Student: How can a nanobody grip a site that mixes exposed loop backbone, positive charges and small hydrophobic patches? The target is bacterial beta-ketoacyl-ACP reductase: MEPTGVLKVAVVTGGSRGIGRACAEALAAGGWNVAIGYRSSDTDAKEALAAIESAGGSGTIVRLDTLDESSVKQAFEEVTATLGPVTGLVNNAGFSQDGLLLKYPMATYDRIMNTNVRGAFLASQAAMRGMLRARWGRIVNMSSAVALRGNAGQTAYAASKTALVGFTKSLAREIGGKGITVNAICPGLVDTDMTSHLTEPARAVYVEQTPLGRTARLEEVAVVVRFLMSEEASYVNGAIIPVDGGLTA

The starting nanobody is: QVQLQESGGGLVQPGGSLRLSCAASGFDLDDYETSWVRQAPGEGREWVSAIFINGRHIYYADSVKGRFTIARDNVKNTLYLLMDSLKSDDTAVYYCARVSYYYEYYDVKIIWGQGTQVTVSS

This is the structural model for those sequences.
């Protein structure tokens, strides 16, 4: 089941809060040594690490800005030196800003694509070196329900999250023979008691459209990520998995 | 400069009607989610109604459904709240708001107007 003699080291990009932090906590509870990637402020990352350690887990924090190729390289070198070779990756770092297509600023479009798509490419390149050497690995890409159904005002974001679907499938075919699985999840609306990201009106519309009639809790998404990262998920590869309460069905 | 200016508040008897207006400058209303939010004496803001960025979806709080109507005039760049069958519980300062979402930080940015007082008294 678990690789003999291989320490489980996972990097979570955008891991200091929200879904990323929930994933970091779930992975630590599953026996991973977790590197919590954060972009700019280490305050949230330190709090996330403290929570993991207080629950009996282990990890570190690492500055990892997916917009910056040298930052990504340095982060993986630092994690490797501190915790050992990386064998797990959650590509969760992301950015969006709503706007209609006609007047959408191209600088914002570029930031979304560079953060969400190019950032996932860079982190995956860096993580694969340890995985190829171990001949074992797990990559989970955080897509979105928007990649499957769309949403008015989110064309750039939807494009970026849809790009991760093609990336997931192509990479799974490329490296599956090396014992590495690559999957994506597509969360619906997630209840973020630790962070707020929607007003009550916007939340109400999503709830109305969701067959389960509610938003997801952070841990409901994180437990699926932990499963996909586990040894037991060894035959799940190239999968695009909605975790959305039926929103995209 | 982005600005929102409310008007149309005042004193009205229960069962009466008012129309609130919110003139927007520095941006086009149809490019953003726009909302009416009220704050009664005491605490807590209540989201009364919203028109979402695509203009197709409209939200009403349960407390105002069937009595209030949100509308937007894109030529005048003005958001309206048509309030009918007013109750004493509707007494509040009413604010117009422009809402933008940033998912990297799981955050929302709101540009507020100055507010207009609505008082429903017997």
């Amino acid at each position: 089941m678990e690789p003999t003699g291989v320490l489980k080291v996972a990097v979570v990009t955008g891991g200091s809060r929200g879904i990323g932090r929930a994933c970091a906590e779930a992975l630590a509870a599953g026996g991973w040594n977790v590197a919590i990637g954060y972009r700019s402020s280490d305050t949230d990352a330190k709090e996330a690490l403290a929570a993991i350690e207080s629950a009996g887990g282990s990890g570190t924090i690492v500055r990892l800005d997916t917009l910056d190729e040298s930052s990504v390289k340095q982060a993986f070198e630092e994690v490797t030196a501190t915790l050992g070779p990386v064998t797990g990756l959650v590509n969760n770092a992301g950015f969006s800003q709503d706007g209609l297509l006609l007047k959408y600023p191209m600088a914002t479009y570029d930031r979304i694509m560079n953060t969400n798509v190019r950032g996932a490419f860079l982190a995956s390149q860096a993580a694969m070196r340890g995985m190829l050497r171990a001949r074992w690995g797990r990559i989970v890409n955080m897509s979105s329900a928007v990649a499957l159904r769309g949403n008015a005002g989110q064309t750039a974001y939807a494009a970026s999250k849809t790009a991760l679907v093609g990336f997931t499938k192509s990479l799974a075919r490329e490296i599956g023979g090396k014992g590495i699985t690559v999957n994506a999840i597509c969360p619906g609306l997630v209840d973020t008691d630790m962070t707020s990201h929607l007003t009550e009106p916007a939340r109400a519309v999503y709830v109305e459209q969701t067959p389960l009639g509610r938003t997801a809790r952070l841990e409901e998404v994180a437990v699926v990520v932990r499963f996909l990262m586990s040894e037991e998920a060894s035959y799940v590869n190239g999968a695009i998995i909605p975790v959305d309460g039926g929103l995209t069905a | 400069q982005v600005q929102l200016q409310e008007s149309g508040g005042g004193l009205v008897q229960p069962g009466g009607s008012l129309r609130l207006s919110c003139a927007a400058s520095g941006f086009d209303l149809d490019d953003y989610e726009t909302s009416w939010v009220r704050q009664a004496p005491g605490e807590g803001r209540e989201w009364v109604s919203a028109i979402f960025i695509n203009g197709r979806h409209i939200y009403y709080a349960d407390s105002v459904k069937g009595r209030f109507t949100i509308a937007r005039d894109n030529v005048k760049n003005t958001l309206y709240l048509l309030m009918d069958s007013l109750k004493s519980d509707d007494t509040a300062v009413y604010y117009c708001a422009r809402v933008s979402y940033y998912y990297e930080y799981y955050d929302v940015k709101i540009i507020w107007g100055q507010g207009t007082q609505v008082t429903v008294s017997s």

Tutor: It has to match both polarity and shape. All structures and binding outcomes here are computed, not measured. Numbering is sequential along each chain, without an antibody scheme.

Student: Call the running best the template. Binder F52, in CDR2, rests against target P201, A202 and V205, while nearby binder R56 has no stable contact. What does F52L+R56A do to affinity?

Tutor: It raises predicted affinity, so both edits enter the template. L52 keeps target P201 and V205. Leucine may fit this helix better, but neither edit can be credited alone.

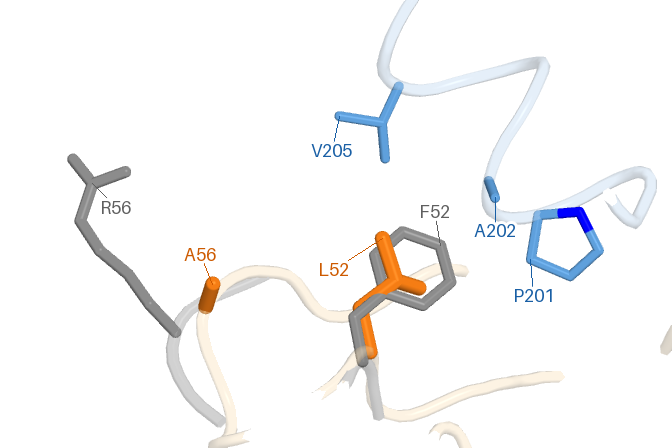
F52L+R56A near target P201, A202 and V205, with old side chains gray, new ones orange and target residues blue. The close-ups each come from a single predicted structure, whose polar contacts are dashed; only those that persist from model to model count as bonds in the text.

Student: Binder Y103, in CDR3, lies against target S96, and their backbones hydrogen-bond. Is the Y103F version a better binder?

Tutor: No, it is predicted to be poorer. Phenylalanine keeps those contacts and adds target Y157, so the contacts don't explain the decline.

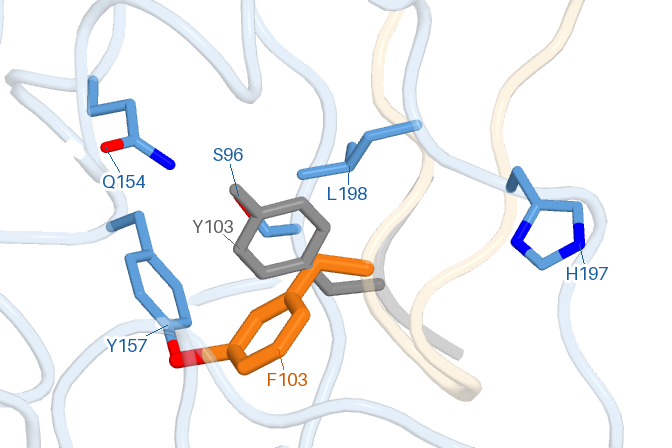
Y103F beside target S96, Q154 and Y157.

Student: Binder Y101, in CDR3, touches target D98, L198 and T199, hydrogen-bonding to T199 and the D98 backbone. Should Y101S go into affinity maturation?

Tutor: No, it seems to undermine modelled binding. Only the backbone bond survives, suggesting that the large side chain supplies useful packing and polar contact.

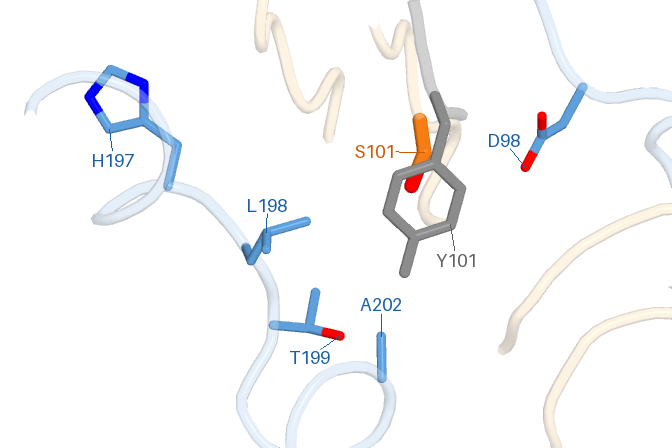
Y101S beside target D98, L198 and T199.

Student: Back at binder Y103, against target S96, in which direction does Y103G push binding?

Tutor: Upward, by prediction, and it joins the template. The backbone bond stays, and binder Y105 and Y106 gain contacts with target S16 and S96 respectively, though binder E104 loses its salt bridge to target R111. Glycine probably lets the loop settle more comfortably.

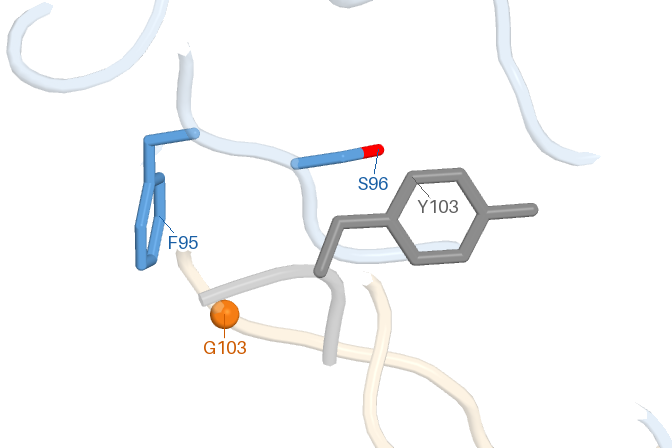
Y103G near target F95 and S96, with the old binder overlaid on the new pose.

Student: Binder V99, in CDR3, leans on target T199. Tell me what V99A does to affinity.

Tutor: It raises computed affinity and is carried forward. Alanine hardly reaches T199, but binder E33 now packs there, perhaps using the freed space.

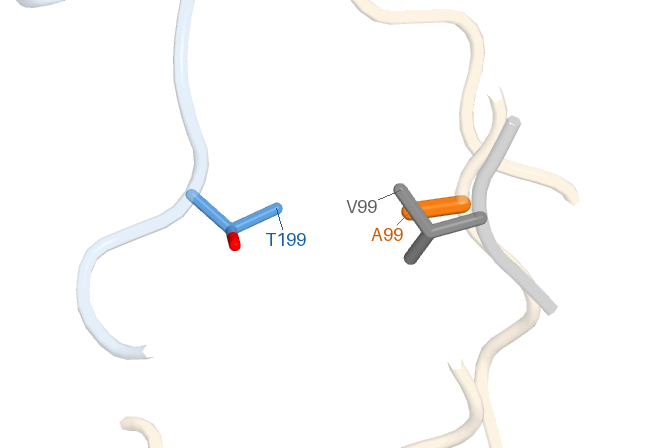
V99A beside target T199.

Student: Binder G103 holds that backbone bond to target S96. Does G103A make a better binder?

Tutor: No, a far poorer one is predicted. The bond disappears, as does the one between binder Y105 and target S16. The loop may need glycine's small size or unusual backbone angles.

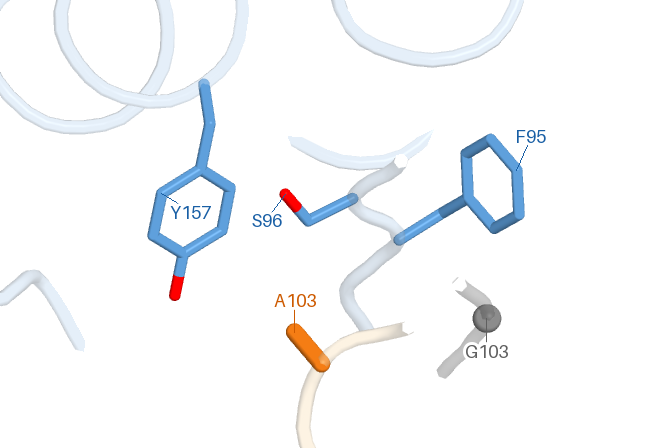
G103A near target F95 and S96, with the old binder overlaid on the new pose.

Student: Binder Y101 engages target D98, L198 and T199; binder Y105 meets target S16 and R17. Should Y101V+Y105S go forward?

Tutor: No, predicted binding falls sharply. Valine keeps only D98, and serine just grazes R17. Both seem too short to replace tyrosine, though this step cannot divide the blame.

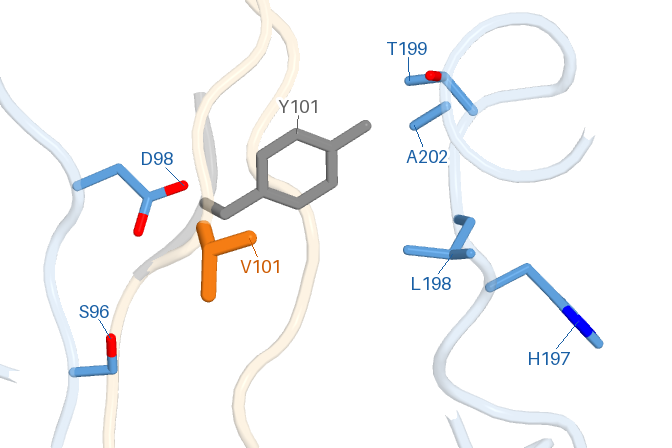
Y101V beside target D98, L198 and T199.

Student: Binder E33, in CDR1, packs against target T199 and hydrogen-bonds to it. Which way does E33S push binding?

Tutor: Downward, in the predictions. Serine has no lasting contact, probably because it lacks glutamate's reach.

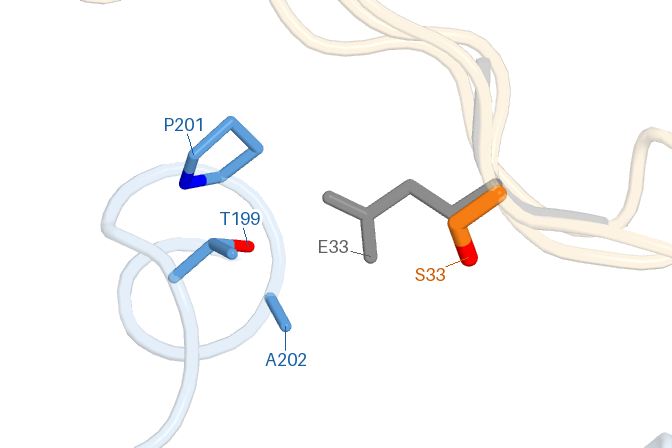
E33S near target T199 and P201.

Student: Binder H57, in CDR2, touches target V205 and hydrogen-bonds to Q209, while binder G103 pairs with target S96. What does H57T+G103L do to affinity?

Tutor: It greatly lowers predicted affinity. Threonine loses Q209. Leucine keeps the backbone bond and reaches target Y157, but binder Y105 loses target S16. Given G103A, I suspect the loss of glycine.

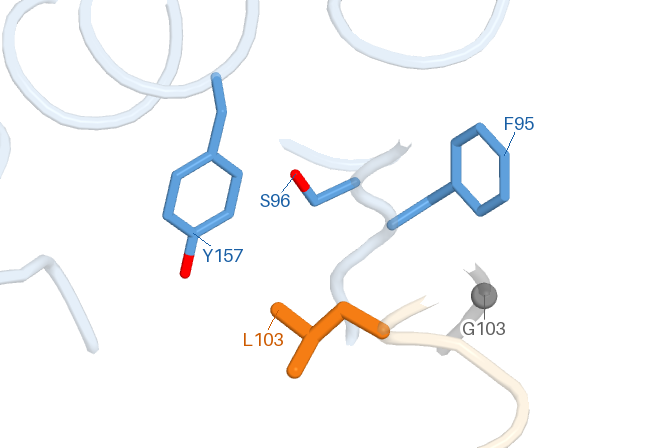
G103L beside target F95, S96 and Y157.

Student: Binder D30, in CDR1, skims target L100, and binder E104, in CDR3, forms a salt bridge with target R39. Is D30L+E104F a better binder?

Tutor: No, it is predicted to be much poorer. No reliable pose emerges, so new contacts are unknown. Losing the charge pair is a plausible cause, but neither edit is isolated.

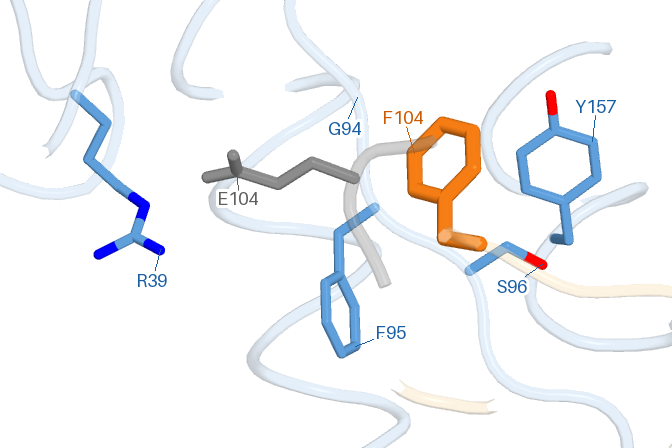
E104F near target R39 and F95, with the variant overlaid on the earlier pose.

Student: Binder I53, in CDR2, nestles among target G99, L100 and A152. Should I53F go into maturation?

Tutor: No, it severely undermines modelled binding. Of those three, only A152 stays in contact, suggesting that the ring fits this patch badly.

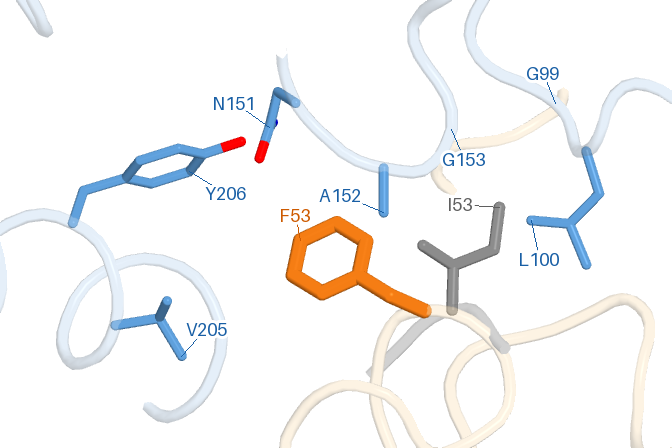
I53F beside target G99, L100 and A152.

Student: Binder Y106, in CDR3, touches target S96, D98 and L198 and hydrogen-bonds to D98 and Q154. Where does Y106G push binding?

Tutor: Nowhere much, by prediction, so the template stays. Glycine merely brushes target S96 and H197. The contacts don't explain why losing so much costs so little.

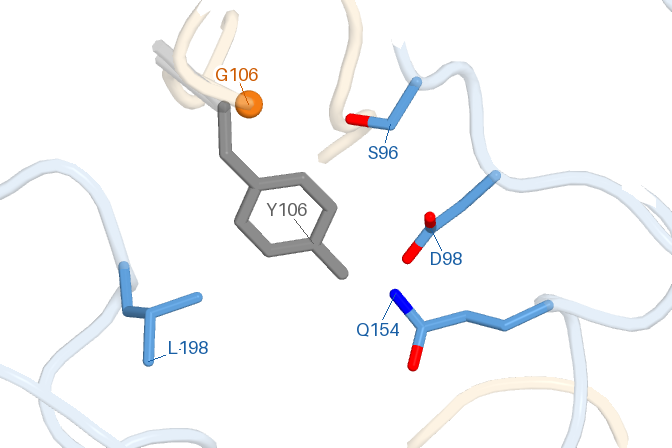
Y106G near target S96, D98, Q154 and L198.

Student: Returning to binder I53, against target G99, L100 and A152, what does I53L do to affinity?

Tutor: It lowers computed affinity steeply. Leucine scarcely reaches A152, and some CDR3 contacts vanish too. Since the two side chains are isomers, their branching probably matters.

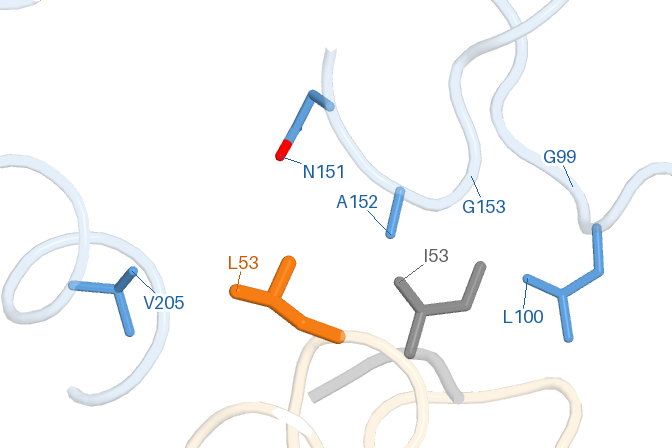
I53L beside target G99, L100 and A152.

Student: Binder D31, in CDR1, has a salt bridge with target K103. Is the D31P version better?

Tutor: No, it is expected to bind less well. Proline touches target L100, which apparently cannot repay the lost charge pair. It may also constrain the loop.

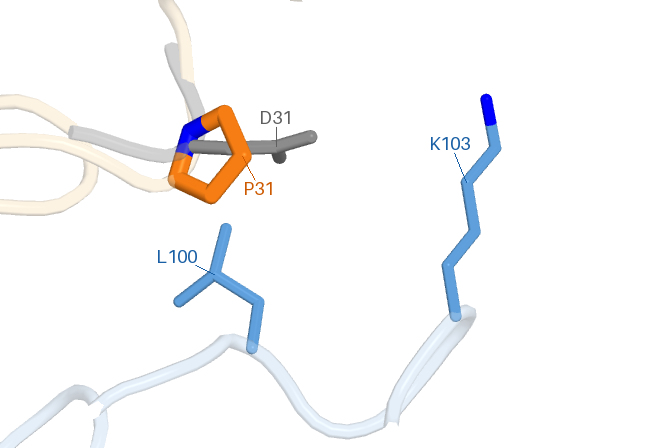
D31P beside target L100 and K103.

Student: Binder G103 bonds to target S96, and binder E104 pairs with target R39. Should G103K+E104G go forward?

Tutor: No, predicted binding suffers badly. The pose shifts and both interactions disappear. Added bulk and a more positive loop near the target's arginines could each contribute.

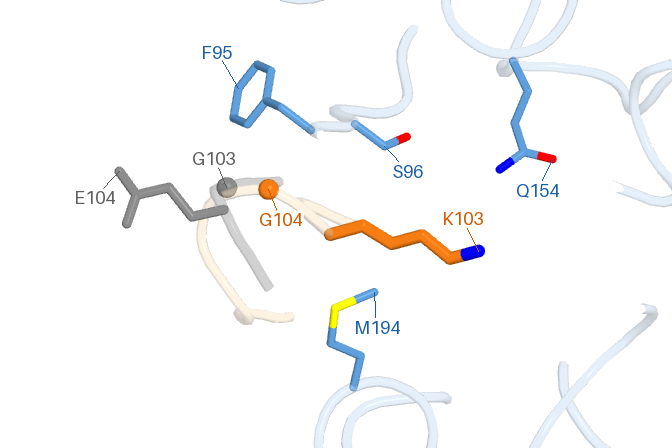
G103K+E104G near target F95, S96, Q154 and M194, with the old binder overlaid on the new pose.

Student: Binder E33 bonds to target T199, and binder I53 sits against target G99, L100 and A152. In which direction does E33L+I53D push binding?

Tutor: Far downward, in the predictions, with no dependable pose to inspect. Removing a hydrogen-bond partner and putting charge on a nonpolar patch may both hurt.

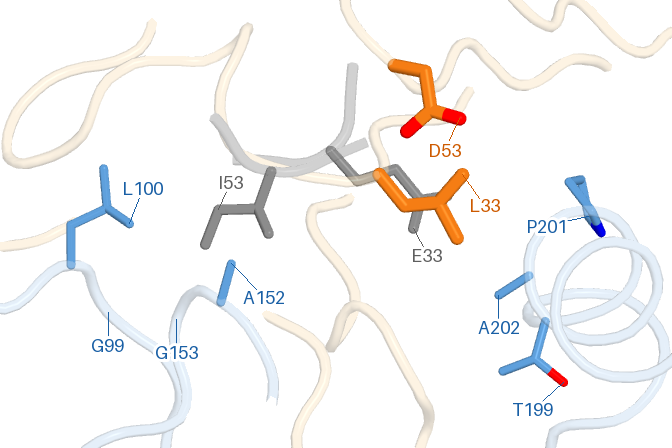
E33L+I53D near target L100, A152 and T199.

Student: Binder H57 meets target V205 and Q209. Tell me what H57S does to affinity.

Tutor: It leaves predicted affinity about unchanged, and the template stays. Serine makes no persistent contact, so histidine's interactions seem dispensable. That supports suspecting G103L in the earlier paired step.

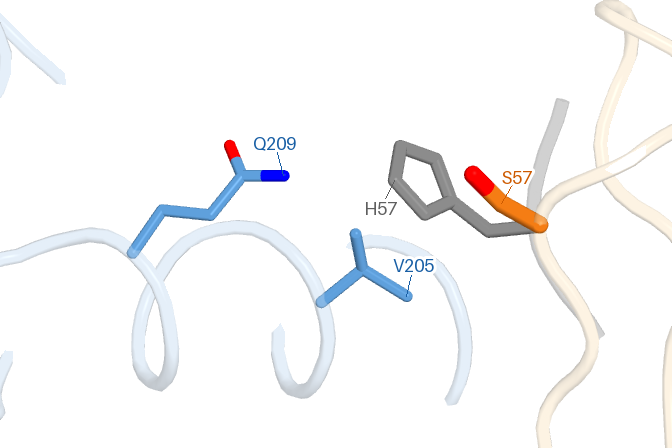
H57S near target V205 and Q209.

Student: Which design comes out best overall?

Tutor: The one carrying F52L+R56A+V99A+Y103G. It is predicted to bind far better than the start, with moderate confidence in its interface: QVQLQESGGGLVQPGGSLRLSCAASGFDLDDYETSWVRQAPGEGREWVSAILINGAHIYYADSVKGRFTIARDNVKNTLYLLMDSLKSDDTAVYYCARASYYGEYYDVKIIWGQGTQVTVSS

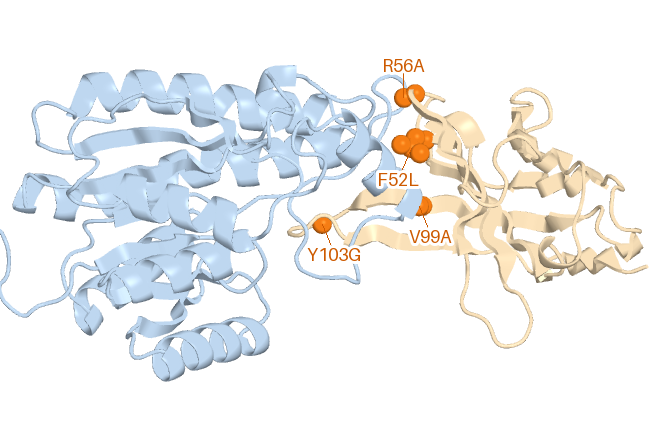
The final complex, with the target pale blue, the binder pale orange and side chains that differ from the start as orange spheres.

Student: So what does this target want from a binder?

Tutor: The predictions favor tyrosine at binder position 101, spanning target D98, L198 and T199, and isoleucine at 53, fitted against target G99, L100 and A152. They also favor acidic binder residues: E33 reaching target T199, D31 facing target K103, and probably E104 facing target R39, though that evidence comes from paired edits.

Elsewhere on the binder they favor small residues, with glycine at 103 and alanine at 99, while L52 and A56 are supported only together. Binder H57 and Y106 each appear replaceable despite their contacts. Avoid adding a side chain at 103, reshaping 53, shortening 33 or 101, or removing the acids that meet the target's positive charges.